# Designing a minibinder against sporulation protein YqfC

The target is sporulation protein YqfC from a Clostridiales bacterium, possibly a single domain of it: MNKKNDLKKDISDAFEIPKEIVLDMPFISLRGNNEAVVENYKGIIEYSSEKIRINTTIGILKFTGSKLAIKCIDLNNIIIIGCISQMEFL

The starting design is a helical minibinder of 94 residues: SERRRMIKDAVRLGETILSLAEKLATKIKATGSKKALNKFKNKANLMIMIVGTVAGGDEEIQELRKELKENIEADDLDGSIDVIKKLIKAVEAQ

In silico complex, binder last:
């Protein structure tokens, strides 16, 4: 069973949030301060070694740091690597 | 060097973007999917940003980035893919 899909359903049920809203939201995973996986992004607004801004359904997600780069992309997901010092929604 | 690594990464990401754009263009032509078209534009815009970061001062790359922006605005899928291919080669030559 897909652990990420099960977690999204558990959160939705526990907080009475409609399933469709939760499945449309970005899901962000951090591994330390060196890697961020962003699922369900809408687009990239800014890309540099110091700042990456990502459009999402709940706002612009901004990563600030150094040596930031995109490790991998696919249709709906992006992996950011580098030294992440700050993550914020704008 | 750090610059050589950045260019190598940009070429690798560009090749991935090209592969995704080609698959999306096939789907758009077959189905007319607006969702696939939006994803195509997102991938092409990412290419514009990546090449701007590593080689934005190069005159050829500036011209190709402008052409890609224009092709995206015109929904020109084949033109956009052709420019992405040219951008990969131009970045690789840096």
């Amino acid at each position: 069973m897909n652990k990420k899909n099960d977690l999204k359903k558990d959160i939705s049920d526990a907080f009475e949030i409609p399933k469709e809203i939760v499945l449309d939201m970005p899901f962000i995973s951090l591994r330390g301060n060196n890697e961020a996986v962003v699922e369900n992004y809408k687009g990239i607004i800014e890309y540099s070694s110091e700042k990456i801004r990502i459009n999402t359904t709940i706002g612009i997600l901004k990563f600030t740091g150094s040596k930031l780069a995109i490790k991998c992309i696919d249709l709906n997901n992006i992996i950011i690597i580098g030294c992440i010092s700050q993550m914020e929604f704008l | 060097s750090e610059r050589r690594r950045m260019i190598k990464d940009a070429v690798r990401l560009g090749e991935t973007i090209l592969s995704l754009a080609e698959k999306l263009a096939t789907k758009i032509k077959a189905t007319g999917s607006k969702k696939a078209l939006n994803k195509f534009k997102n991938k092409a815009n990412l290419m514009i940003m990546i090449v701007g970061t590593v080689a934005g001062g190069d005159e050829e790359i500036q011209e190709l980035r402008k052409e890609l922006k224009e092709n995206i605005e015109a929904d020109d899928l084949d033109g956009s893919i052709d420019v992405i291919k040219k951008l990969i080669k131009a970045v690789e030559a840096q």

The site is formed by target strands and their adjoining loops. One stretch runs from Tyr41 to Ser48 and includes Ile44, Ile45, Glu46 and Tyr47. Another presents Ile70 and Ile73, followed by Asp74 and Leu75 in a loop. Much of this surface is hydrophobic.

The binder's first helix lays Leu13, Thr16, Leu20 and Leu24 along the target from Ile70 to Leu75, while its second helix contributes Lys39, Lys43, Leu46, Met49 and Ile50. All structures, and all judgments that binding rises, falls or holds, are computed rather than measured. Every mutation is made in the binder, on the best design so far.

## The first helix against the target's Leu75 loop

Trial 1 puts phenylalanine in place of Leu20 and isoleucine in place of Leu24. Leu20 rests against target Ile73, Asp74 and Leu75, and Leu24 also meets Leu75. Compared with the starting design, the pair is predicted to reduce affinity greatly. The variant cannot be placed reliably on the target, so there are no new contacts to read. A bulky ring or a branch near the backbone may fit this loop poorly, but the trial cannot separate the two.

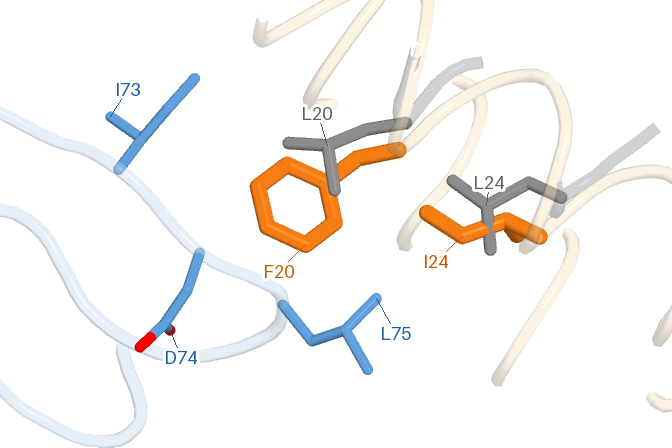
Phenylalanine in place of Leu20 and isoleucine in place of Leu24, with old side chains gray, new ones orange, and target Ile73, Asp74 and Leu75 blue. These views use one predicted model apiece and draw its polar contacts as dashes; the text counts only contacts that most of the models share.

Trial 2 tries glutamate in place of Leu20 alone, facing the same target residues. For this mutant, computed binding is sharply diminished, and again no dependable complex emerges. Glutamate would bring a negative charge among hydrophobic side chains and close to target Asp74, and either could be costly.

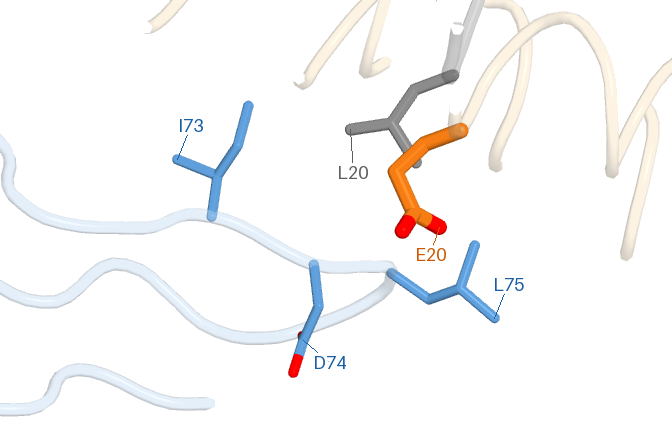
Glutamate in place of Leu20, beside target Ile73, Asp74 and Leu75.

## The strand surface around target Tyr47 and Ile70

Trial 3 places valine at the position of Ile50, which lies against target Tyr47. Next to the starting design, the variant is predicted to bind better, and it becomes the best design so far. Val50 still meets Tyr47, while binder Arg12 loses its hydrogen bond to the backbone of target Lys71 and binder Lys43 lets go of target Leu75. The smaller side chain may let the helix settle differently, though the contacts do not explain the gain.

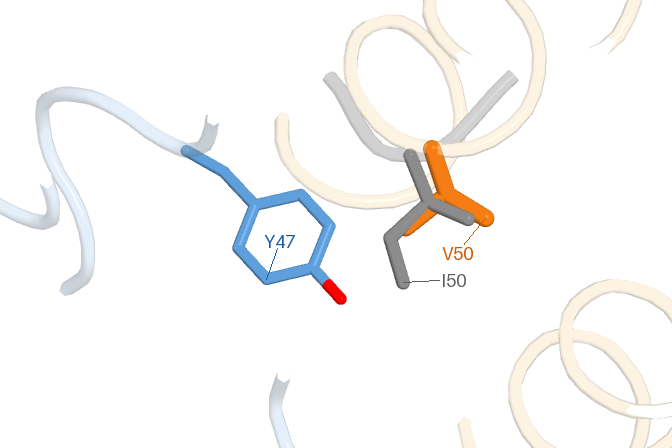
Valine in place of Ile50, beside target Tyr47.

Trial 4 combines isoleucine in place of Leu13 with valine in place of Leu46. Leu13 touches target Ile70, and Leu46 now touches target Ile44, Tyr47 and Ile70. The pair is predicted to roughly preserve affinity and is not kept. Ile13 retains its partner, whereas Val46 meets target Tyr41, Ile44 and Ile73. Binder Arg12 and Asn42 gain hydrogen bonds to the target backbone as binder Asn42 and Met49 lose some packing, so gains and losses may cancel.

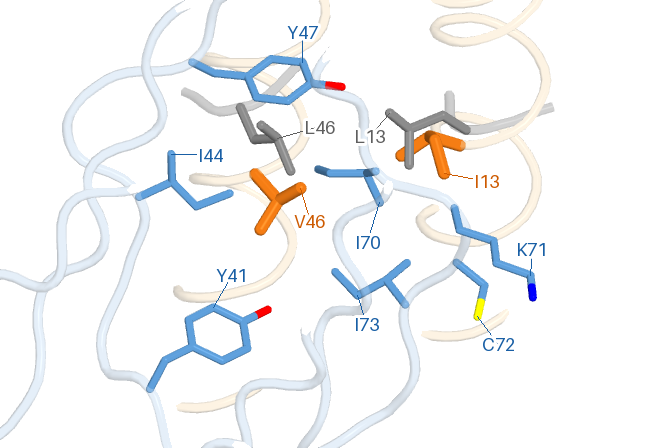
Valine in place of Leu46 and isoleucine in place of Leu13, with target residues including Tyr41, Ile44, Tyr47, Ile70 and Ile73.

## Along the first helix

Trial 5 introduces arginine in place of Met6 and methionine in place of Lys23, neither of which has a lasting contact with the target. Modelled binding is enhanced, and both mutations are carried forward with Val50. Arg6 stays off the interface, and Met23 just grazes target Leu75. Methionine may extend the hydrophobic patch there, and arginine may suit a position away from the target, but neither can be credited alone.

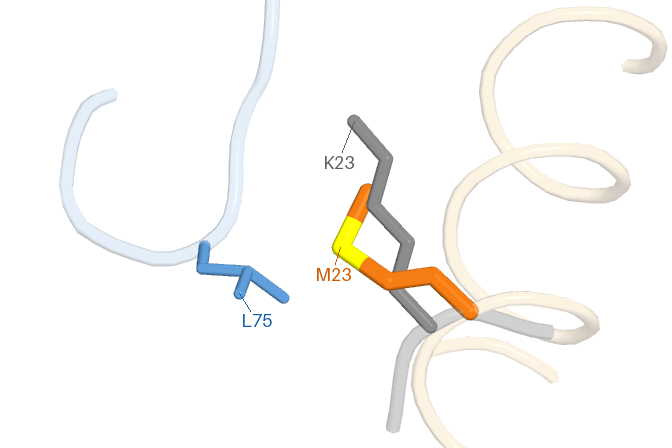
Methionine in place of Lys23, near target Leu75.

Trial 6 puts arginine in place of both Glu2, which has no regular partner on the target, and Leu20, which covers target Ile73, Asp74 and Leu75. Next to the best design so far, this variant is expected to bind far worse, and its position on the target is uncertain. Losing Leu20 is the likelier cause, given trial 2, although it is not isolated here. A charge opposite to that of target Asp74 seems a poor substitute for hydrophobic packing.

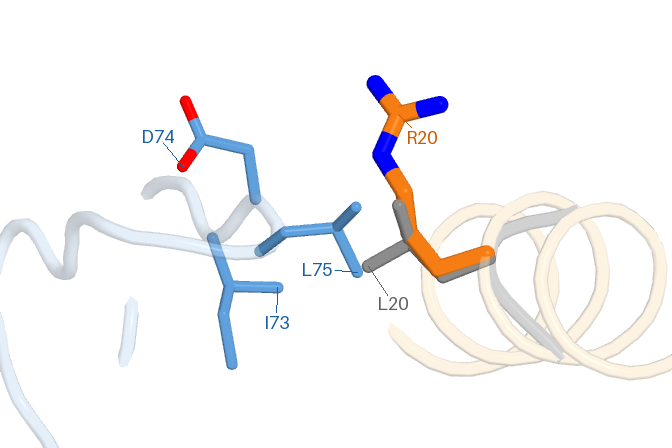
Arginine in place of Leu20, overlaid on the earlier design's pose with target Ile73, Asp74 and Leu75.

Trial 7 tests isoleucine in place of Asp9, which makes no consistent target contact. The mutation is predicted to reduce affinity. Ile9 only brushes target Ala69 and Ile70, while binder Leu13 gains packing with target Ile73 and binder Met23 with target Leu75. These contacts do not account for the loss. Perhaps the new hydrophobic side chain buries too little surface to make up for removing a polar one.

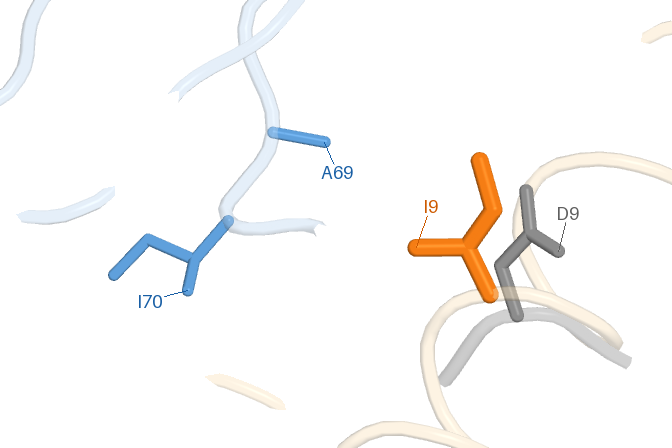
Isoleucine in place of Asp9, near target Ala69 and Ile70.

Trial 8 uses valine in place of Leu13, the neighbour of target Ile70. Computed binding is about preserved, and leucine stays. Val13 still reaches Ile70. Binder Arg12 regains its bond to the backbone of target Lys71 and binder Met23 settles against target Leu75, but binder Leu20 loses target Ile73. Together with trial 4, this suggests that position 13 accepts several aliphatic shapes.

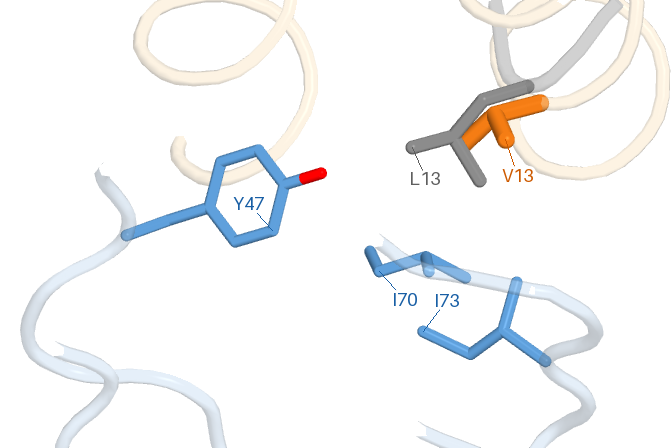
Valine in place of Leu13, with target Tyr47, Ile70 and Ile73.

## The third helix and the rim of the site

Trial 9 puts aspartate in place of the binder's Glu70, a third-helix residue that does not engage the target. Next to the best design so far, the variant is predicted to bind about equally well and is not adopted. Asp70 also stays clear of the target, though binder Met23 gains contact with target Leu75. Keeping the same charge outside the interface probably changes little.

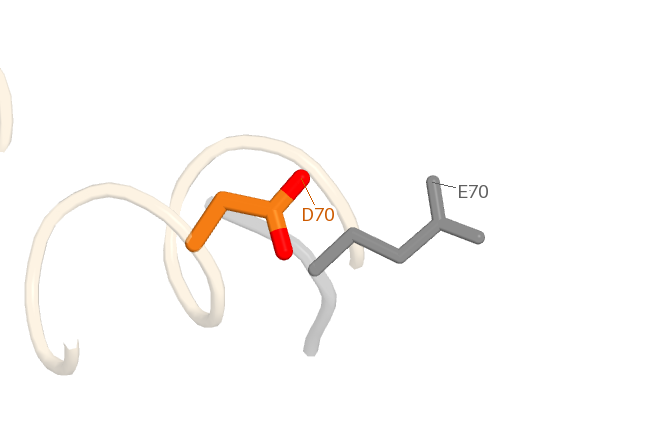
Aspartate in place of binder Glu70, with no target residue near enough to show.

Trial 10 pairs leucine in place of Thr16 with tyrosine in place of Lys39. At this stage, Thr16 lightly touches target Ile73, and Lys39 lightly touches target Asn76. The pair is predicted to reduce affinity greatly, and it yields no trustworthy bound arrangement. Both replacements are bulkier, so either might crowd the interface. A light contact need not mean that there is room to fill.

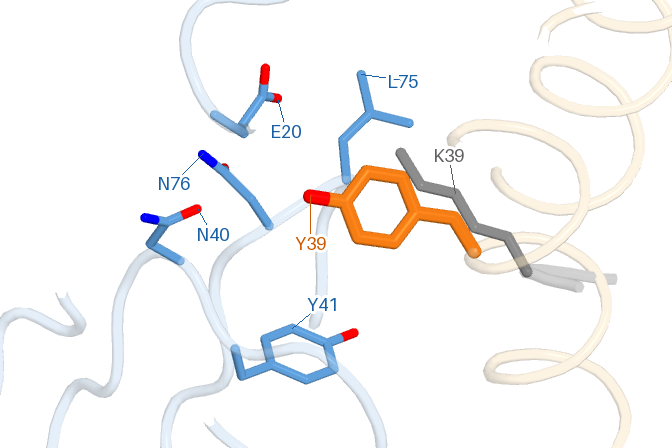
Tyrosine in place of Lys39, with target residues including Tyr41, Leu75 and Asn76.

## The leucines facing target Ile44 and Leu75

Trial 11 tries lysine in place of Leu46, which sits among target Ile44, Tyr47 and Ile70. Modelled binding is severely diminished, with no convincing placement of the binder. The likely reason is that lysine would have to shed water from its charged tip to enter a largely hydrophobic cluster.

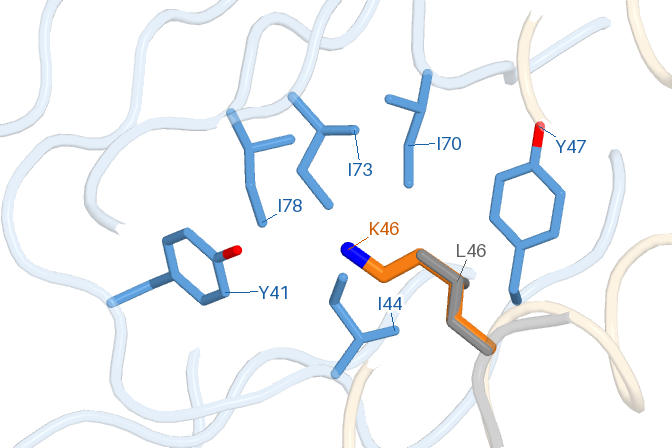
Lysine in place of Leu46, overlaid on the earlier design's pose with target residues including Ile44, Tyr47 and Ile70.

Trial 12 puts valine in place of Leu24, which leans on target Leu75. Next to the best design so far, the variant is expected to bind far worse, and no reliable complex is found. Valine is hydrophobic too, but it is shorter, branches at the beta carbon and is less favorable in a helix. The isoleucine in trial 1 shares that branching, so this position may depend on leucine's particular shape.

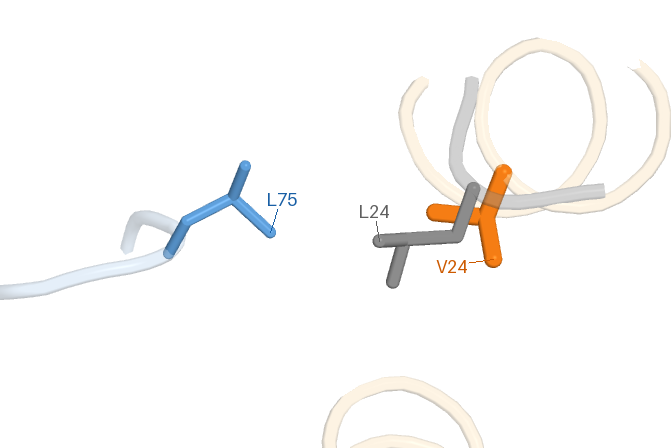
Valine in place of Leu24, overlaid on the earlier design's pose with target Leu75.

## The second helix across the target strands

Trial 13 introduces isoleucine in place of Lys43, which hydrogen-bonds to target Tyr41 and lies against target Ile73. The mutation is predicted to enhance affinity, and it joins the best design so far. Ile43 only skims those two residues, but binder Leu13 now reaches target Tyr47, and binder Lys39 bonds to the backbone of target Leu75. Removing a charge beside the hydrophobic surface may let the neighbours seat better, outweighing the lost hydrogen bond.

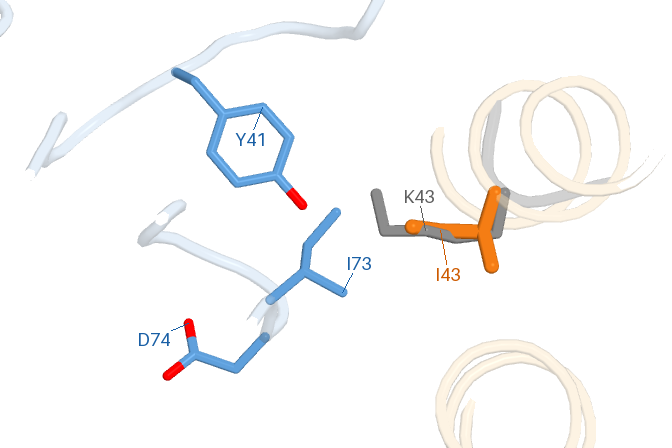
Isoleucine in place of Lys43, with target Tyr41, Ile73 and Asp74.

Trial 14 tests histidine in place of Val50, next to target Tyr47. Computed binding is roughly preserved, and valine remains. His50 keeps the tyrosine contact, while binder Met49 loses target Ile44 and binder Thr53 loses target Tyr47. Contact between the two rings may offset those losses. Since the larger histidine is tolerated, small size alone is unlikely to explain valine's earlier advantage over isoleucine.

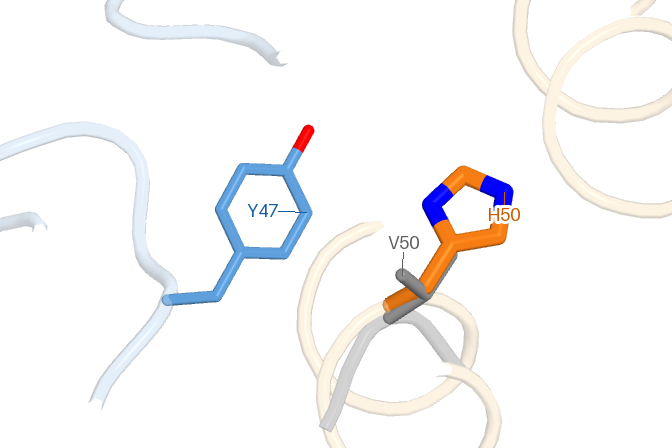
Histidine in place of Val50, beside target Tyr47.

Trial 15 puts isoleucine in place of Leu46, which still spans target Ile44, Tyr47 and Ile70. Next to the best design so far, the variant is predicted to bind worse. Ile46 keeps only Ile44, and binder Leu13 loses target Tyr47. Leucine and isoleucine have the same atoms, so the loss probably reflects shape: leucine forks farther from the backbone, where it can bridge both target stretches.

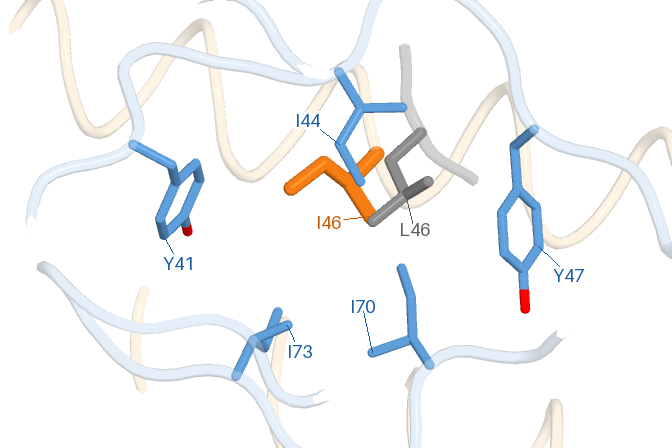
Isoleucine in place of Leu46, with target Tyr41, Ile44, Tyr47, Ile70 and Ile73.

Trial 16 tries valine in place of Leu46, within the same cluster. This mutation is predicted to reduce affinity. Val46 meets target Ile44 and Ile73 but misses Tyr47 and Ile70, and binder Leu13 again loses target Tyr47, suggesting a less complete fit. Valine here carried no clear cost in trial 4, but that variant also had Ile13 and lacked Arg6, Met23 and Ile43. A mutation's effect can depend on the sequence around it.

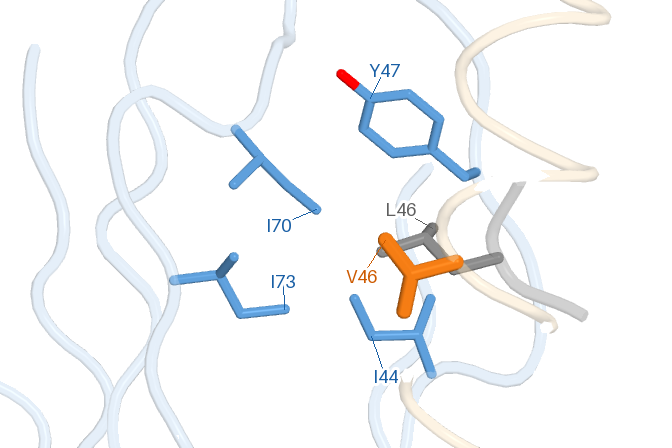
Valine in place of Leu46, with target Ile44, Tyr47, Ile70 and Ile73.

## The polar edge of the first helix

Trial 17 puts glutamate in place of Arg12, which has no persistent target contact in the best design so far. Modelled binding is about preserved, and the mutation is not kept. Glu12 finds no steady partner either. Binder Lys39 gains a hydrogen bond to the backbone of target Lys42, while binder Leu13 loses target Tyr47. Tolerance of a reversed charge suggests that position 12 contributes little in this design.

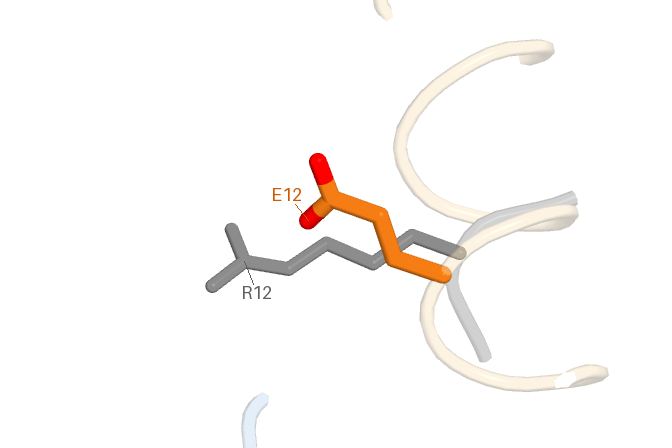
Glutamate in place of Arg12, with no target residue near enough to show.

## The whole interface

The best design overall carries arginine in place of Met6, methionine in place of Lys23, isoleucine in place of Lys43 and valine in place of Ile50. It is predicted to bind far better than the starting design, and its interface is modelled with confidence.

Its sequence is: SERRRRIKDAVRLGETILSLAEMLATKIKATGSKKALNKFKNIANLMIMVVGTVAGGDEEIQELRKELKENIEADDLDGSIDVIKKLIKAVEAQ

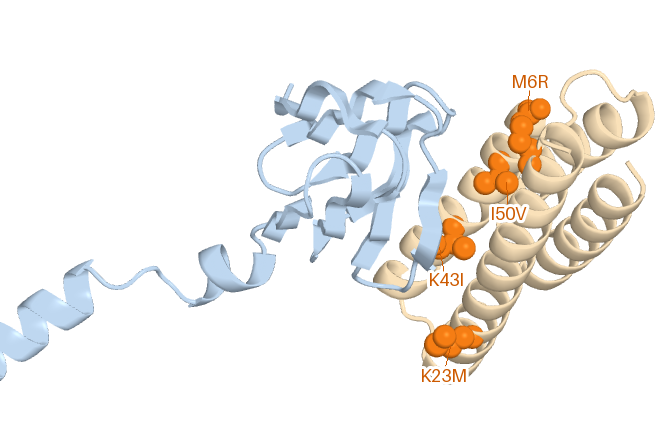
The final complex, with the target pale blue, the binder pale orange and the side chains that differ from the start shown as orange spheres.

For this target, the predictions favor a hydrophobic face on two helices, built around three binder leucines. Leu20 covers target Ile73, Asp74 and Leu75, Leu24 meets target Leu75, and Leu46 bridges target Ile44, Tyr47 and Ile70. Binder Met49 lies along the target strand from Ile44 to Tyr47, with support from binder Asn42 and Thr53, although none of these three was varied.

The surrounding binder positions allow more choice. Position 13 appears to suit an aliphatic side chain against target Ile70, and position 50 accepts valine or histidine against target Tyr47. Isoleucine is favored over lysine at position 43, while Arg6 and Met23 are supported only as a pair.

The predictions argue against charge at binder positions 20 and 46, beta-branched replacements at 24 and 46, isoleucine at 9, and enlarging 16 and 39 together. Above all, they favor keeping leucine's shape at the center of the interface, where even a similar hydrophobic side chain can lower predicted affinity.